The target is 6,7-dimethyl-8-ribityllumazine synthase from Actinomycetes.

Target sequence: MAGSGIPTLQVEGAGVHVTIVASSWHEKVMGGLIAGAERACAKAGATFRTVRVPGSFELPLACKVACQTADAVVALGVVIRGGTPHFDYVCEGAAQGITQASLQTGKPIGFGVLTCDNEEQALDRAGLEGSREDKGFEAAQAALAMVGTLAELKA

Starting minibinder: GDEELEELIEELRKKMYDDVIFYAIAFLLRQALENGVSVEKIRRMIEAYENGEISDNQLDFAAEIVLLAAIARNAADDDDD

Every structure described here, and every gain, loss or lack of change in binding, is a computational estimate rather than a measurement.

## Candidate 1: Y17->P

With Y17->P, the binder was predicted to bind far worse than the starting design. Y17 sat in the loop leading into the binder's second helix and only grazed target R81 and T115. The proline variant could not be placed reliably on the target. Proline restricts the backbone and removes its NH, so it may have distorted the stretch holding binder D18 and D19, both of which hydrogen-bonded to target T115.

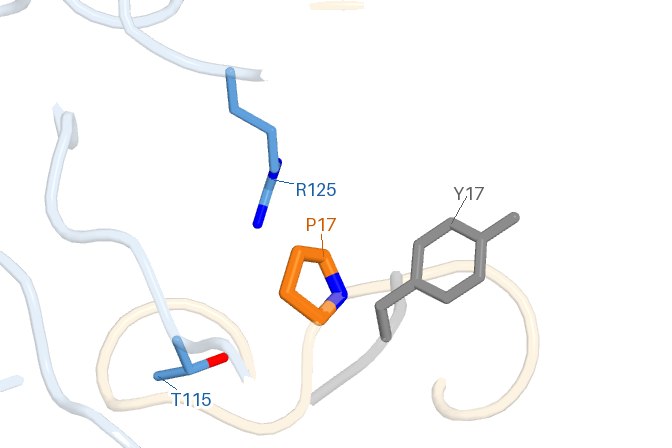
Y17->P overlaid on the earlier pose near target T115 and R125, with the old side chain in gray, the new one in orange and target residues in blue. Each close-up shows one of several predicted models, with close polar atoms joined by dashes; some don't hold up in repeat predictions, and the text doesn't count them.

## Candidate 2: Q58->A

Q58->A ranked far lower than the starting design. Q58, in the binder's fourth helix, made only marginal contact with I6 and L9 near the target's N-terminus, and with alanine no dependable binding arrangement emerged. Alanine normally suits a helix, and so little contact was at stake that the interface does not explain a drop this large.

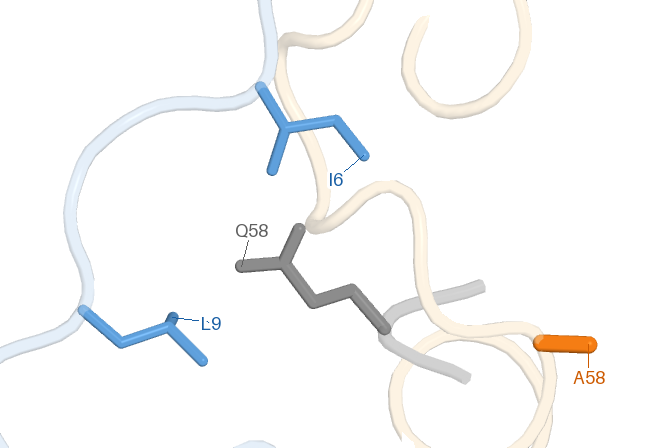
Q58->A overlaid on the earlier pose, with target I6 and L9.

## Candidate 3: I21->F

The replacement I21->F was computed to be strongly unfavorable. I21, in the second helix, lay against F111 on a target strand, and the phenylalanine kept that contact without adding any. Elsewhere, binder D19 lost a hydrogen bond to target T115, and binder Y23 lost its hydrogen bond to target D88.

Pairing two aromatic rings can look attractive, but the larger side chain may have shifted the helix enough to spoil the polar contacts on either side of it.

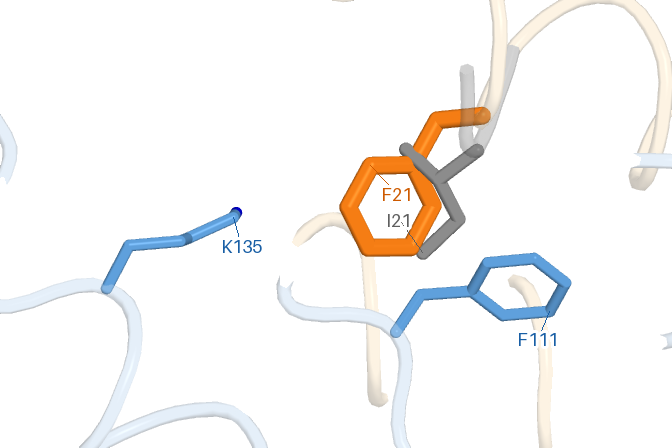
I21->F shown with target F111 and K135.

## Candidate 4: L67->P

L67->P ranked far below the starting design. L67 belonged to the fourth helix and just brushed target L103, while the variant had no trustworthy placement on the target. A proline within a helix breaks the backbone hydrogen bonding. That could have disturbed binder E64, I65 and L68, which all contacted the target, although losing the leucine itself may also have mattered.

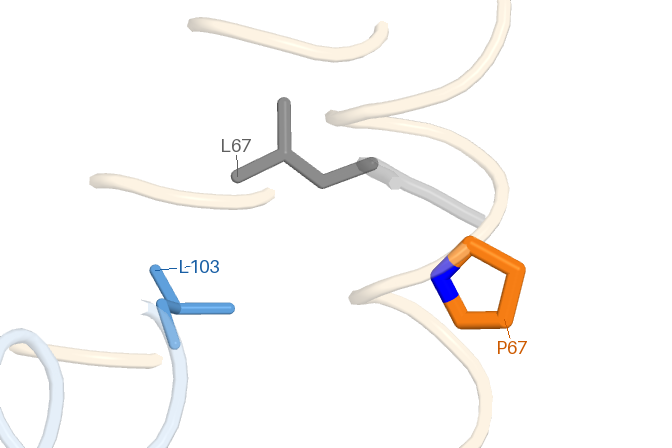
L67->P overlaid on the earlier pose beside target L103.

## Candidate 5: I71->M

The candidate carrying I71->M was predicted to bind much worse. I71 lay farther along the fourth helix and had no consistent contact with the target, yet methionine there left the complex unresolved. Trading a branched hydrophobic side chain for a flexible one might have altered the binder's own packing, but the target contacts offer no explanation.

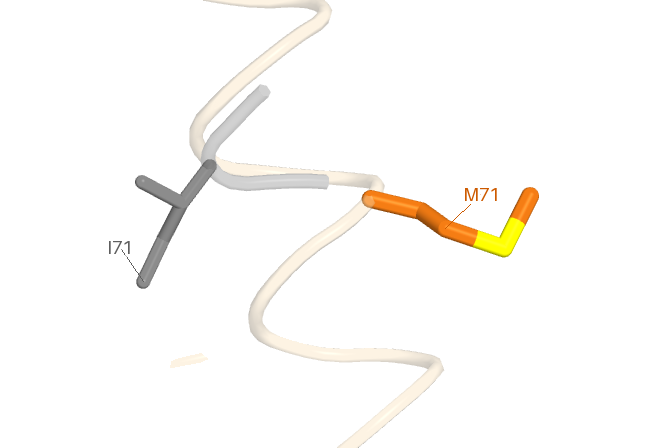
I71->M overlaid on the earlier pose, with no target residue near enough to be drawn.

## Candidate 6: I54->D

For I54->D, the computed effect was highly unfavorable. I54 occupied the loop before the fourth helix, in slight contact with target I6, and the aspartate variant found no convincing position on the target. Aspartate is costly to shield from water and a poor partner for a hydrophobic neighbor. It may have unsettled the loop that leads to binder D56 and N57, both part of the interface.

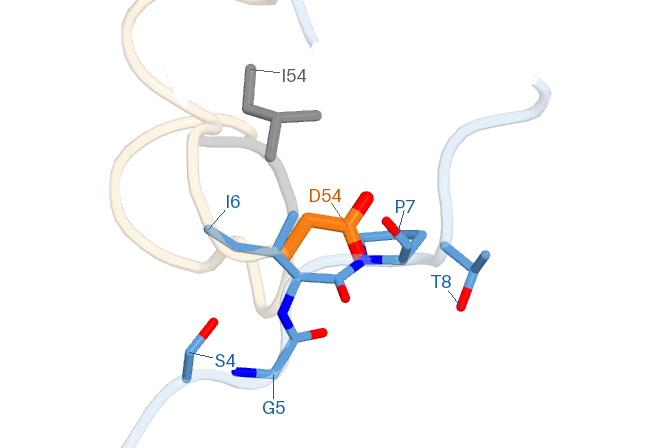
I54->D overlaid on the earlier pose, alongside target S4 through T8.

## Candidate 7: L67->K

L67->K was predicted to bind far worse than the starting design. The leucine's light touch on target L103 gave way to a complex too uncertain to read contacts from. Lysine is comfortable in helices, so the backbone strain expected of proline cannot account for both results at this position. A shared possibility is that the leucine's hydrophobic shape helped hold the binder together.

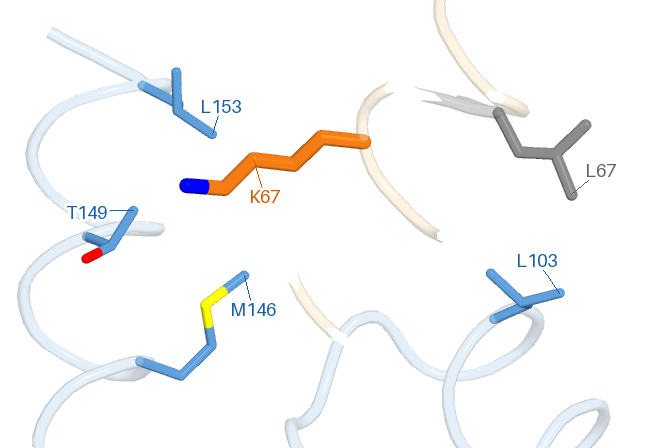
L67->K overlaid on the earlier pose, with target L103, M146, T149 and L153.

## Candidate 8: N57->W

N57->W ranked much lower. Near the start of the fourth helix, N57 hydrogen-bonded to the backbone of target F111 and nestled against F111, A139 and A142. With tryptophan, the binding arrangement could no longer be defined.

A small amide suits this spot because it can reach a strand's backbone while fitting beside the alanines of a target helix. The bulky indole probably could not match that fit or the geometry of the hydrogen bond.

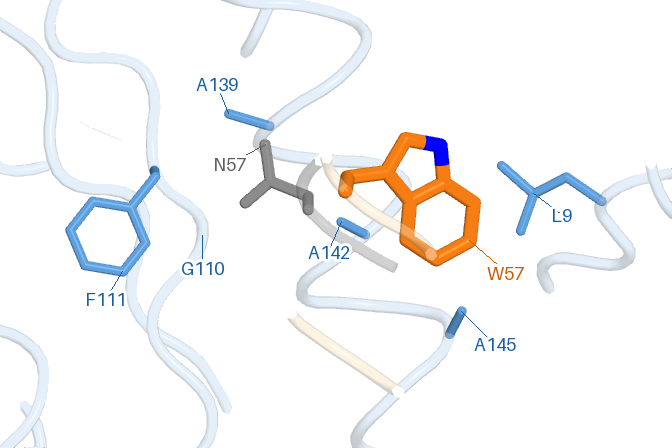
N57->W among target L9, G110, F111, A139, A142 and A145.

## Candidate 9: F27->A

F27->A was computed to be unfavorable, though less severely than the earlier replacements. From the second helix, F27 rested on Q96 and T99 of a target helix, whereas alanine made no lasting contact. Binder V20 picked up a contact with target A94, but the design still fell behind. The ring probably contributed by covering the nonpolar parts of those two polar side chains, which a methyl group was too short to reach.

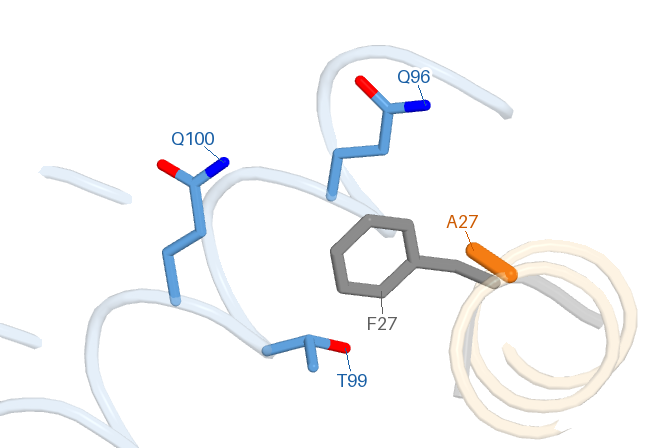
F27->A shown with target Q96, T99 and Q100.

## Candidate 10: A24->I

With A24->I, the design ranked far lower. A24, in the second helix, fitted against target A95 and F111, and the isoleucine variant yielded no reliable complex. The surroundings are hydrophobic, but an alanine in contact with another alanine implies a very close approach. Isoleucine likely needed more room than the two helices left between them.

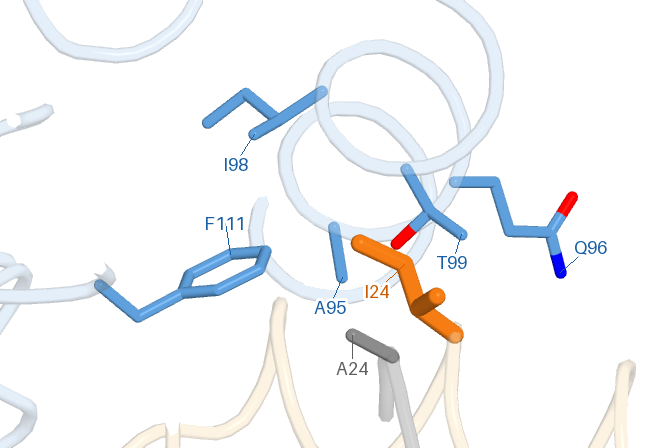
A24->I overlaid on the earlier pose, with target A95, Q96, I98, T99 and F111.

## Candidate 11: A24->Y

A24->Y was predicted to bind much worse than the starting design. In place of alanine's close fit with target A95 and F111, there was no well-defined interface. Tyrosine could in principle stack with F111, but only if there were space for its ring. Together with the isoleucine result, this suggests a size limit at binder position 24.

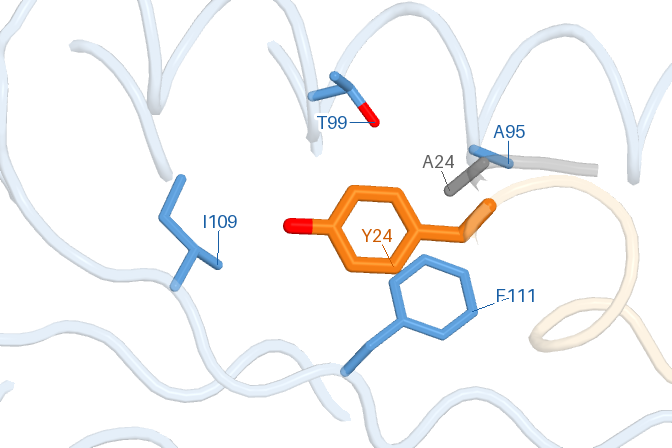
A24->Y shown with target A95, T99, I109 and F111.

## Candidate 12: L67->F

The computed effect of L67->F was strongly unfavorable. Leucine had only skimmed target L103, and the phenylalanine variant's placement was uncertain. Since phenylalanine is hydrophobic and compatible with a helix, those properties alone were evidently not enough. Proline, lysine and phenylalanine all fared badly, which may reflect a need for leucine's particular shape, but its faint target contact does not explain the sensitivity.

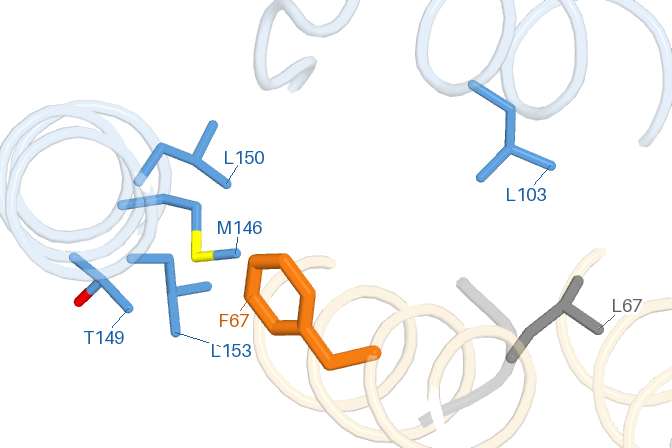
L67->F overlaid on the earlier pose, with target L103, M146, T149, L150 and L153.

## Candidate 13: A24->T

A24->T ranked far below the starting design. Threonine is only modestly larger than the alanine that met target A95 and F111, yet it too gave no dependable binding arrangement. It branches close to the backbone and brings a hydroxyl into a nonpolar spot. The simplest inference covering isoleucine, tyrosine and threonine is that there was little room here beyond a methyl group.

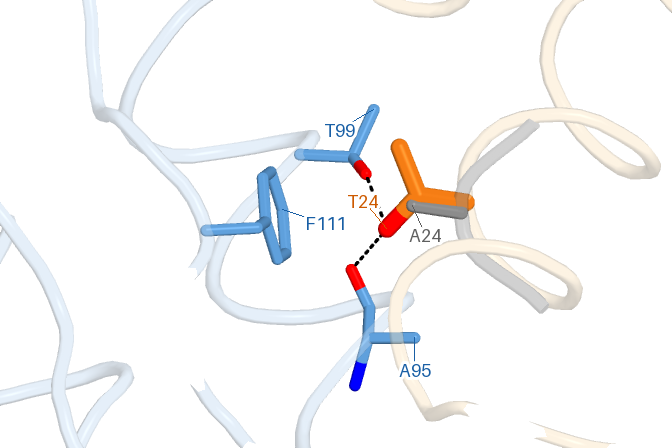
A24->T shown with target A95, T99 and F111.

## Candidate 14: D19->M

Made in the starting design, D19->M was predicted to bind far worse. D19, at the beginning of the second helix, hydrogen-bonded to both the side chain and the backbone of target T115 and formed a salt bridge with target R125. The methionine variant could not be positioned with confidence.

Methionine can keep a backbone hydrogen bond but cannot replace a carboxylate's polar contacts, and this version of the binder may have depended on them. The starting design remained the best design so far.

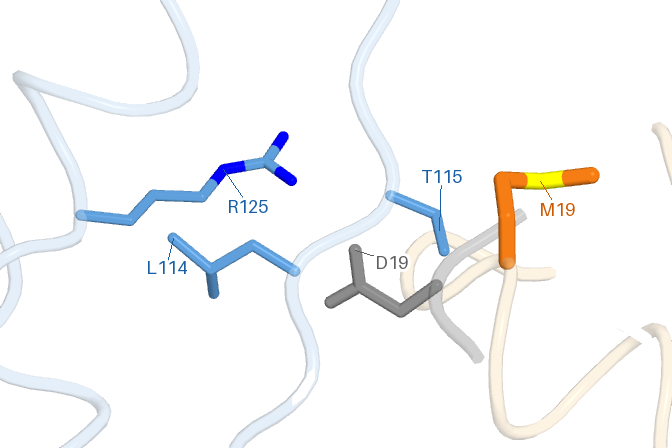
D19->M shown with target L114, T115 and R125.

## Candidate 15: D60->Y

D60->Y was predicted to bind better than the starting design. D60, in the fourth helix, had lain against target F111, putting a charged group beside an aromatic ring with no hydrogen bond to the target. Tyrosine kept the F111 contact and also reached target T99, both resting against it and hydrogen-bonding to it.

That chemistry seems well matched to the site, with a ring for the nonpolar surface and a hydroxyl for the threonine. Removing a poorly compensated charge may have helped too. Y60 was carried forward, and this became the best design so far.

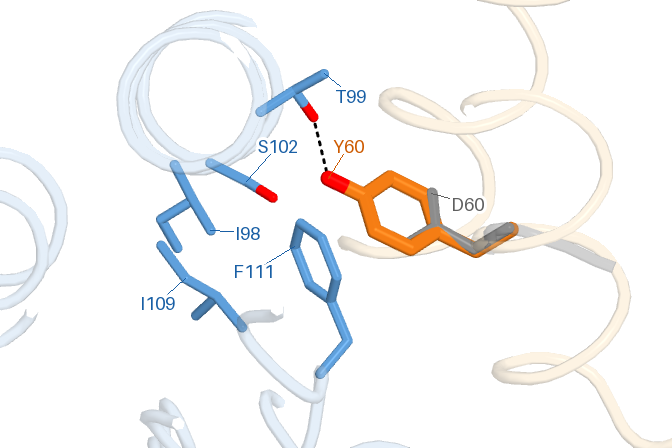
D60->Y among target I98, T99, S102, I109 and F111.

## Candidate 16: D19->M

Added to the design containing Y60, D19->M ranked higher than that design. Methionine gave up the aspartate's side-chain hydrogen bonding and its salt bridge with target R125. It kept the backbone hydrogen bond to target T115 and made nonpolar contacts with target F87, C91 and T115.

Binder D18 took over much of the polar role. It left its salt bridge with target R81 for one with R125, came against L114, and traded a hydrogen bond from its own backbone to T115 for one to T115's backbone. Binder D56 was also no longer close to the like-charged target E138.

The same replacement had been strongly unfavorable in candidate 14, and the only sequence difference was Y60. One reading is that the tyrosine anchored the binder well enough for this end of the interface to rearrange. M19 was kept alongside Y60 in the best design so far.

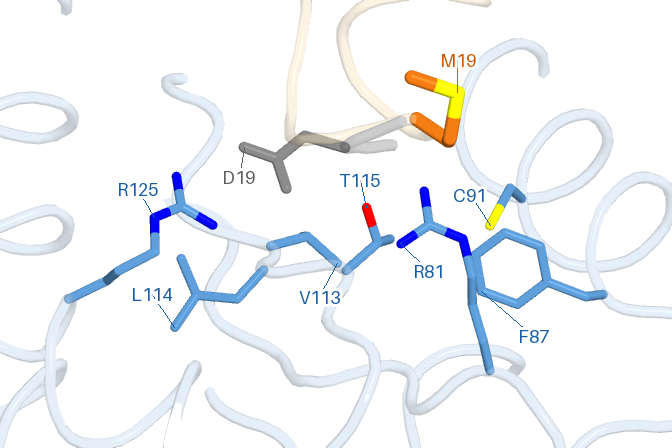
D19->M shown with target R81, F87, C91, V113, L114, T115 and R125.

## Candidate 17: D18->Y

Against the design with M19 and Y60, D18->Y was computed to be strongly unfavorable. From the loop before the second helix, D18 had touched target L114, hydrogen-bonded to the T115 backbone and formed salt bridges with R125 and K135. Tyrosine instead lay against target Q121 and R125, hydrogen-bonded to Q121 and paired backbone to backbone with T115.

Binder V20 gained a backbone hydrogen bond with target V113 and a contact with T115, but lost target A94. M19 lost target F87 and C91, and binder D56 was again near target E138. The new contacts apparently did not make up for the missing salt bridges and methionine packing. With D19 already gone, D18's charge was probably hard to spare, and the aspartate stayed.

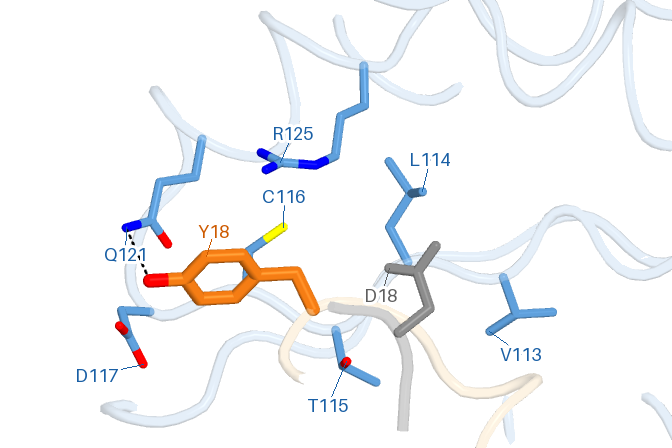
D18->Y shown with target V113 through D117, Q121 and R125.

## The resulting design

The best design overall carried D19->M/D60->Y. It ranked far higher than the starting design, and its interface was predicted with confidence.

Final sequence: GDEELEELIEELRKKMYDMVIFYAIAFLLRQALENGVSVEKIRRMIEAYENGEISDNQLYFAAEIVLLAAIARNAADDDDD

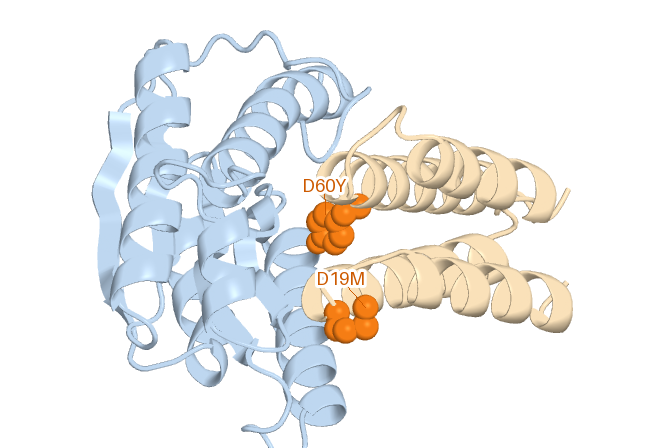
The whole final complex, with the target in pale blue, the binder in pale orange and the side chains that differ from the start as orange spheres.

## What the predictions favor

The modelled interface centered on target F111, surrounded by binder V20, I21, A24, N57 and Y60. The predictions favor close fit there: alanine at 24, isoleucine over phenylalanine at 21, and a small amide at 57 to meet the F111 backbone. Aromatic rings were favored at 60, bridging target F111 and T99, and at 27, covering T99.

Near target T115, they favor an acidic residue at binder position 18 facing R125 and K135. Methionine at 19 was preferred for reaching target F87 and C91, but only with Y60 present.

Other contacts were never varied directly. Binder F61, I65 and L68 covered a hydrophobic stretch including target I109, M146, L153 and L103. Binder R13 and Y23 engaged target D88, while D56 paired with K135 and E64 with S102.

The predictions argue against extra bulk at binder positions 21, 24 and 57, proline at 17, and trading the charge at 18 for a ring. They also favor keeping I54, Q58, L67 and I71, where every replacement tried was strongly unfavorable even though these residues had little or no contact with the target.